A tryptophan sat on the β-strand surface of the target, gliding motility-associated lipoprotein GldH from Tannerellaceae, near a strand carrying an arginine, an aspartate and a glutamate. The binder, a nanobody, reached this mix of nonpolar and charged groups with all three of its CDR loops. Nothing was measured at the bench: the structures and all changes in binding were computed predictions.

Target sequence: MNKSRLRLLSALWIVRLLLLSCTNTAHYDSYQRIENPWQKDKEYYFTYEIEDITIPYDISLEIRNNNFYPYQNLWLLCAEERPVGPMVRDTIECILADNYGTWKGHGISIYHNTISVRNRYLFPHKGQYTLCIRQGMRDEQLKGIETIGLHIEKAE

Starting nanobody: EVQLVESGGGLVQPGRSLTLSCAASGFVFNNRLMGWYRQAPGKQRELVAAIGNSEIKYADSVKGRFTISRDNAKNSIYLQMNSLRPEDTALYYCAKIVGLDDFGNGPSEYNYWGQGTQVTVSS

Predicted complex (target, then binder):
């Protein structure tokens, strides 16, 4: 094998590594600042496109709370509008603090939690999806939630 | 697709105990609101118990006798039914609950259901 062929194989291997790194980036990553206080009827919408239904995805909610949040948990009412078919609904209890009241999220004054919604999920249809989220606490006006986000990445 | 498979029903005498199990698949089980409903002949389906991550709620008629629990590693919920009475006779359904009104109201039309397991309490 001459030096030119060895250099070509090395370059192709480097390109392959770079392409593998690119496939690990987020497919969709969007954060919305919550209008404080979070009104019981206030909905936040996340609209994303799926073109490849043969690839599994990991889908998570991203929650940031501050020290004024008065509860250990946060109920989220989630509804997903799909390109075809009925709405898909989830009611999720997110735990934001432990039994001692210590925030579980990462941070110092704003605490970030990642809540898995779907793991290695195959979308049923190509097209536009819209996830609608509202708070499900008893409060008509909920203080202390800074941000709600949706993160989608290819699982493999 | 959401799949819920109940087991553990049967015929028992009053005052005895049963444990119902529900194995879930087709969704991320952790942190989801789950529960048990029951339907007696000629009656509406009613909430028996509901469980989130930390919050648990019971129907007044079963408080102190029934205990709901979950095992996230097995994607399962359980209903321990003690001091069974003839009025507990019903088809018991496992549910993925999507409406928070279900904590004290009738079932949401959007809930996901298992096939049910029969519990019969008679002499």
């Amino acid at each position: 094998m001459n030096k030119s062929r060895l250099r070509l194989l090395s370059a192709l291997w480097i390109v392959r590594l770079l392409l593998l790194s690119c496939t690990n980036t987020a497919h969709y990553d969007s954060y919305q600042r919550i209008e404080n206080p979070w009104q019981k009827d206030k909905e936040y919408y996340f609209t994303y496109e799926i073109e490849d239904i043969t690839i599994p995805y990991d889908i998570s909610l991203e929650i940031r709370n501050n020290n004024f949040y008065p509860y250990q948990n946060l109920w989220l009412l989630c509804a997903e509008e799909r390109p075809v078919g009925p709405m898909v609904r989830d009611t999720i209890e997110c735990i934001l603090a432990d039994n001692y009241g210590t925030w579980k999220g990462h941070g110092i004054s704003i605490y970030h939690n990642t809540i898995s919604v779907r793991n290695r999920y195959l979308f049923p249809h190509k097209g536009q999806y819209t996830l609608c989220i509202r708070q499900g606490m008893r409060d008509e006006q909920l203080k202390g939630i800074e941000t709600i986000g949706l993160h989608i990445e290819k699982a493999e | 697709e959401v799949q819920l498979v109940e087991s553990g029903g049967g015929l028992v005498q009053p005052g005895r105990s049963l444990t119902l199990s529900c194995a879930a698949s087709g969704f991320v089980f952790n942190n989801r609101l789950m529960g048990w409903y029951r339907q007696a002949p000629g009656k509406q389906r009613e909430l028996v118990a509901a469980i989130g991550n930390s919050e648990i709620k019971y129907a007044d008629s079963v408080k102190g006798r029934f205990t709901i629990s979950r095992d996230n590693a097995k994607n399962s919920i359980y209903l321990q039914m003690n001091s069974l009475r003839p009025e507990d006779t019903a088809l018991y359904y496992c549910a993925k609950i999507v409406g928070l009104d279900d904590f004290g109201n009738g079932p949401s039309e959007y809930n996901y259901w298992g096939q049910g397991t029969q519990v019969t309490v008679s002499s």

Residues were numbered sequentially along each chain, not by an antibody scheme. Every edit was made in the nanobody, and each mutant was built on and compared with the running best, initially the starting design.

The first mutant combined E55R and V98L, and predicted affinity fell sharply. In CDR2, E55 had hydrogen-bonded to target N73 and W75, close to the like-charged target E93. In CDR3, V98 had rested against target R89. Arginine might seem a natural partner for the nearby glutamate, but the mutant had no reliable pose, and neither enlarged side chain could be blamed alone.

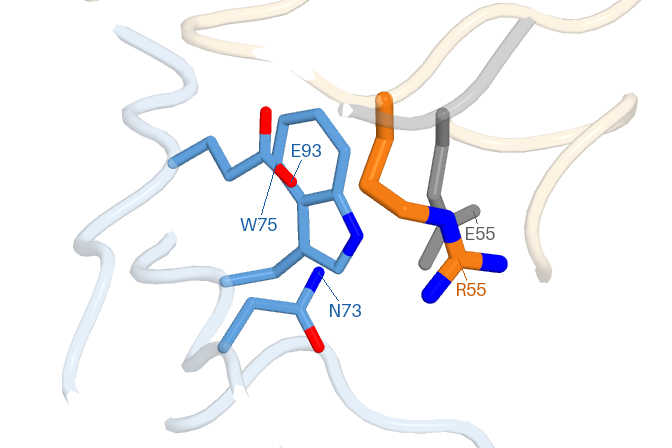
The E55R edit near target N73, W75 and E93, with the old side chain gray, the new one orange and target residues blue. In every panel, a dashed line is a polar contact in that particular model; a bond that most other predictions lack is treated as absent in the text.

L33H with S54K was predicted to diminish binding greatly. L33 in CDR1 had lain against target W75 and T91, while S54 in CDR2 had hydrogen-bonded to target E93 through both backbone and side chain. No dependable complex emerged; perhaps histidine was too polar for the first site, or lysine too long for the second.

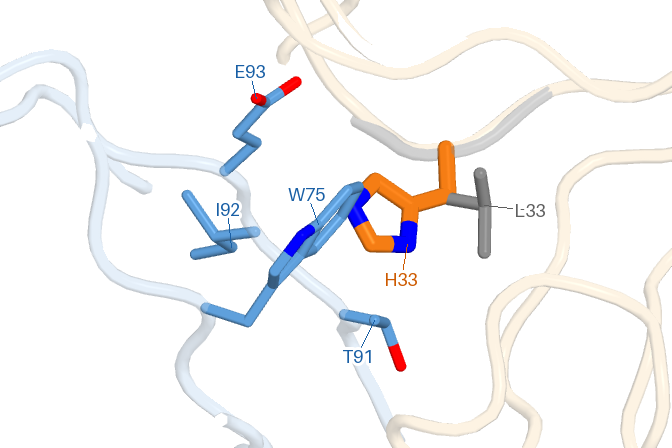
L33H, laid onto the earlier design's pose, with target W75, T91, I92 and E93.

When S54G was paired with Y112F, predicted affinity fell steeply. Glycine removed the hydroxyl that had bonded to target E93, and phenylalanine removed another from a CDR3 residue that only grazed target V88 and R89. The serine seemed the likelier loss, though paired edits and an uncertain pose left that unproven.

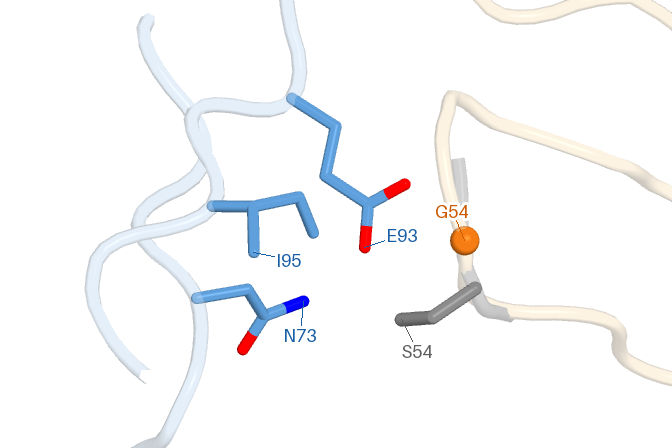
S54G beside target N73, E93 and I95.

The CDR3 edits D102G and Y110D raised predicted affinity. D102 had made no lasting contact, whereas G102 formed a backbone-to-backbone hydrogen bond with target G136, possibly because glycine allows turns that other residues resist. Position 110 gave up its packing against target R89. Elsewhere, binder N31 and I97 gained hydrogen bonds to target S116 and T91, respectively, while binder L100 left target W75, L77 and T91. Both edits were carried forward.

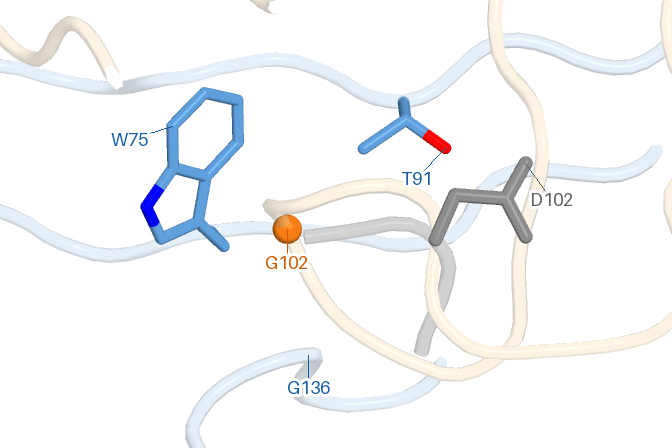
D102G, with the old binder laid onto the new pose, near target W75, T91 and G136.

In CDR1, V28F and R32Y brought a large fall in predicted affinity. V28 had touched target V117 and R118; F28 touched target S116, V117 and N119. Y32 preserved the arginine's packing against target D90 and I92 and its hydrogen bond to the target V117 backbone, but could not form its salt bridge with D90. The lost charge was a plausible cause, though the bulkier F28 may have contributed.

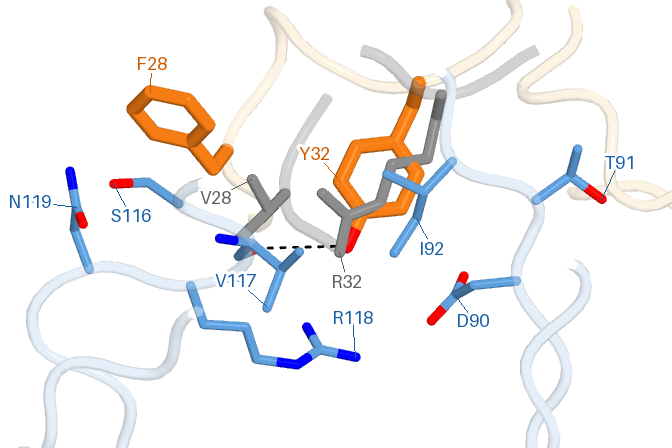
R32Y and V28F among target D90, I92, S116, V117, R118 and N119.

N53S, made alone in CDR2, left predicted affinity essentially unchanged. Serine reproduced the asparagine's hydrogen bonds with target E93 and its packing against target E93 and I95, suggesting that either small polar residue could serve. The running best kept N53.

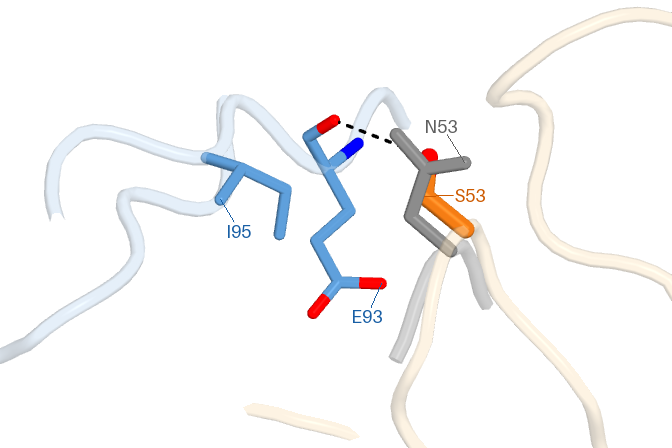
N53S next to target E93 and I95.

A mutant carrying G99I and D101E was predicted to diminish binding severely. Both CDR3 residues had only brushed target L77 and T91, with D101 also skimming target G136 and R138. The mutant could not be placed with confidence. Such faint contacts did not explain the result, although replacing glycine with a branched residue could have distorted the loop.

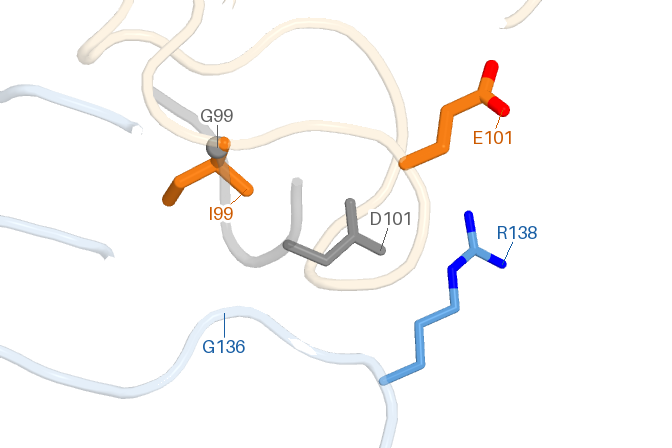
D101E and G99I, laid onto the earlier design's pose, near target G136 and R138.

With the single edit E55G, predicted affinity rose. The glutamate had offered a hydrogen bond to target N73 but held a negative charge near target E93. Glycine made no steady contact, so relief of that repulsion was a reasonable inference. Binder S54 took over bonding to N73, and binder D110 gained a salt bridge with target R89, while binder L33 and K96 lost hydrogen bonds to the target backbone. E55G joined the running best.

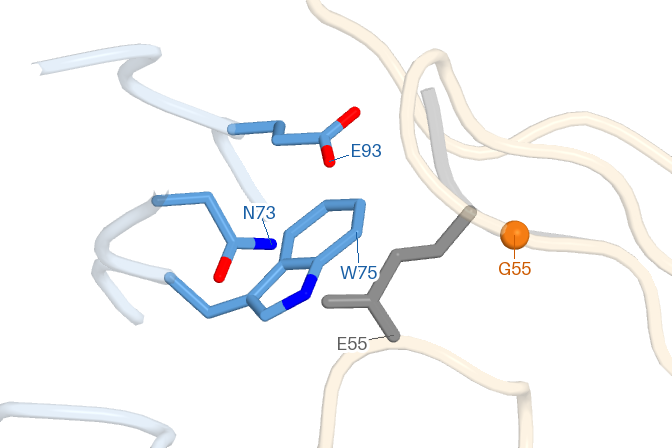
E55G with target N73, W75 and E93.

Predicted affinity fell a long way with I97Q and D101T. Both CDR3 residues had been in glancing contact with target T91, and D101 with target G136 too. The mutant gave no trustworthy pose, and the old contacts offered little explanation; these side chains may have helped to shape the loop.

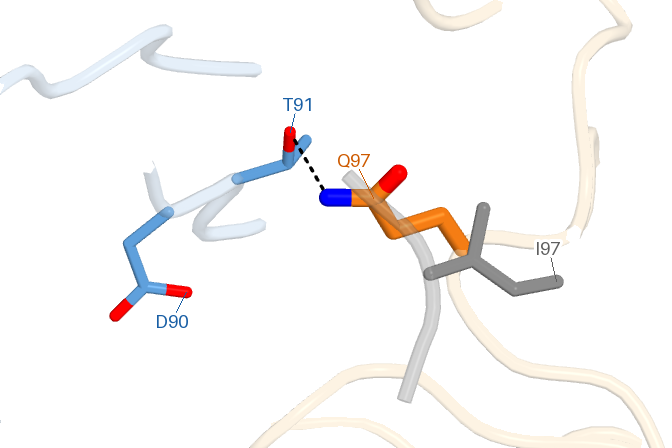
I97Q near target D90 and T91.

Together, the CDR1 edits N31D and L33N were predicted to diminish binding drastically. N31 had packed against target I92, paired backbones with target E93 and hydrogen-bonded to the target S116 backbone; L33 had leaned on target W75. No reliable pose remained. An added negative charge near E93 and a polar amide against the tryptophan were both possible penalties.

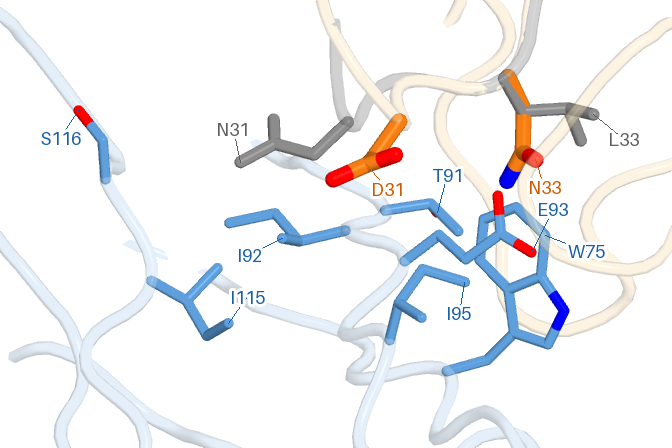
N31D and L33N, laid onto the earlier design's pose, with target W75, I92, E93 and S116.

R32L on its own made predicted affinity fall heavily. The arginine had packed against target D90 and I92, formed a salt bridge with D90 and bonded to the target V117 backbone. Leucine, shorter and uncharged, yielded no convincing complex. Alongside the earlier tyrosine mutant, this suggested that the position needed a positive charge as well as bulk.

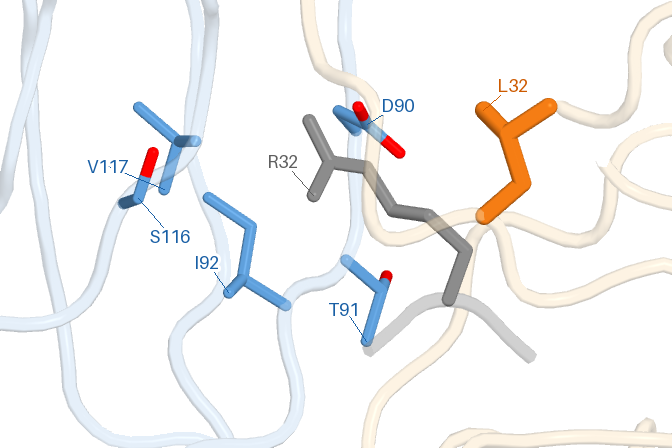
R32L among target D90, T91, I92, S116 and V117.

The pairing of L33M with N53K lowered predicted affinity. Methionine still touched target W75, and lysine retained the backbone hydrogen bond to target E93 and the packing against target I95. The unchanged contacts did not account for the fall, though longer, more flexible side chains generally cost more to hold in place.

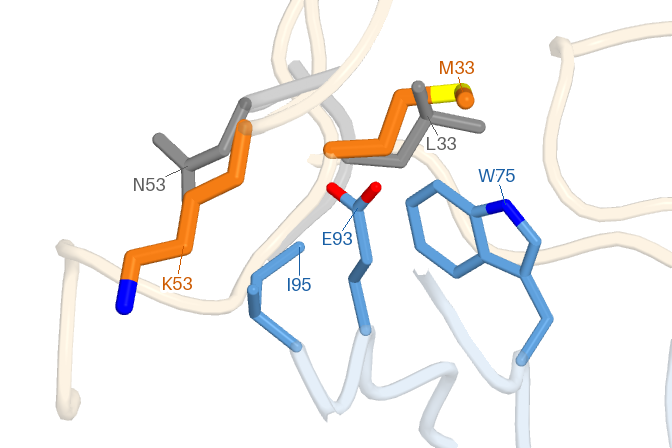
N53K and L33M beside target W75, E93 and I95.

For V98L with the reversion D110Y, predicted affinity fell. L98 kept the valine's contacts with target R89 and D90 and also reached target T91. Y110 lay against R89 as the aspartate had, but without a salt bridge. The added packing evidently did not make the pair favorable, and this mutant alone could not apportion the cost.

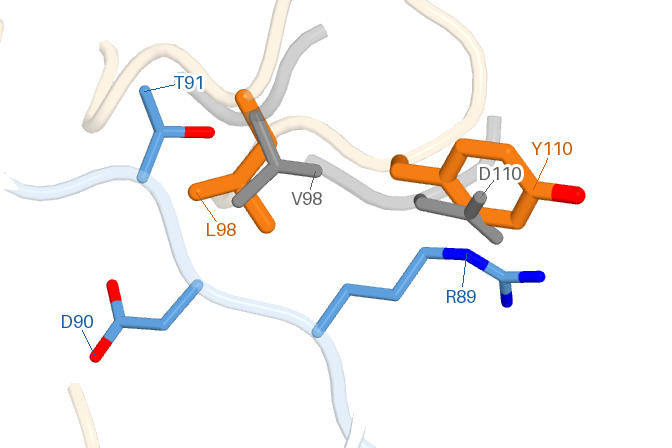
V98L and D110Y along target R89, D90 and T91.

G52V in CDR2 and N105S in CDR3 were predicted to diminish binding. G52 had scarcely reached target W75 and E93, whereas valine pressed against both. S105 lost the asparagine's faint contact with target R138. A branched, nonpolar group may have crowded the glutamate, though the two edits were not separated.

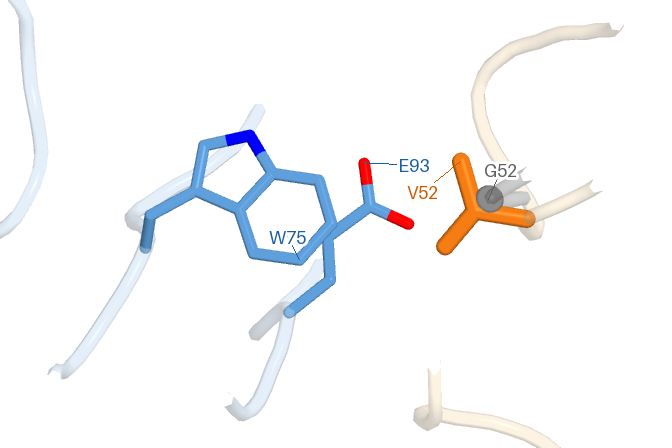
G52V next to target W75 and E93.

G52S combined with V98L was predicted to boost binding. Serine settled against target W75, which glycine had hardly touched, without valine's packing against target E93. L98 maintained contact with target R89 and D90 and added a backbone hydrogen bond to target T91. Binder L100 returned to target W75, L77 and T91, so fuller coverage of this patch may have outweighed the loss of binder D110's salt bridge. Both edits were kept. Since V98L had also appeared in two less favorable mutants, it could not take the credit alone.

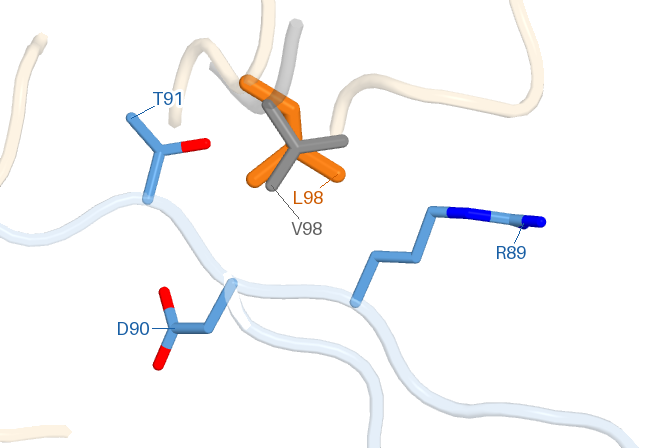
V98L against target R89, D90 and T91.

With S54A and L98T, predicted affinity fell. Alanine kept the backbone bond to target E93 but lacked the hydroxyl that had bonded to target N73 and E93. T98 made the same contacts as leucine, yet binder L100 slipped off target L77 and G136. Either loss could have mattered, and the return of binder D110's salt bridge with target R89 did not compensate.

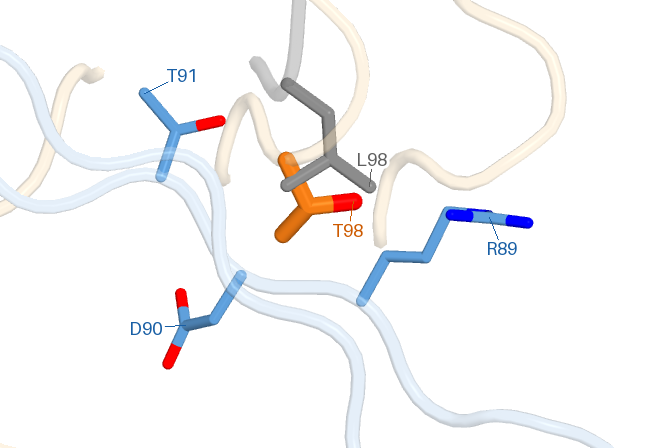
L98T beside target R89, D90 and T91.

The best design overall therefore carried G52S, E55G, V98L, D102G and Y110D. Its predicted affinity stood far above that of the start, and its interface was modelled with confidence.

Final nanobody: EVQLVESGGGLVQPGRSLTLSCAASGFVFNNRLMGWYRQAPGKQRELVAAISNSGIKYADSVKGRFTISRDNAKNSIYLQMNSLRPEDTALYYCAKILGLDGFGNGPSEDNYWGQGTQVTVSS

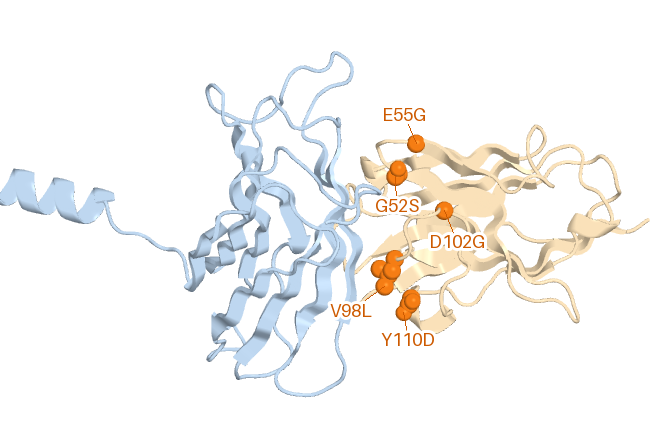
The whole final complex, with the target pale blue, the binder pale orange and side chains that differ from the start as orange spheres.

The predictions favored a binder that followed the target strand from R89 to E93, making backbone hydrogen bonds from binder positions 31, 53, 54 and 98. The clearest side-chain preference was arginine at binder position 32, opposite target D90. Mostly through paired edits, they also favored a neutral amide at 31, a small hydroxyl at 54 for target N73 and E93, and asparagine or serine at 53. Binder L33, S52 and L100 covered target W75, while binder L98 lay on target R89 and D90 and binder V28 on target V117 to N119. Glycine suited position 55, and glycine at 102 was favored together with aspartate at 110.

The features to avoid, by the same predictions, were an acidic side chain near target E93, an uncharged residue at binder position 32 and, less certainly, polar replacements for binder L33 or valine at 52. Paired changes to binder I97, G99 and D101 were also costly, even though those residues hardly met the target.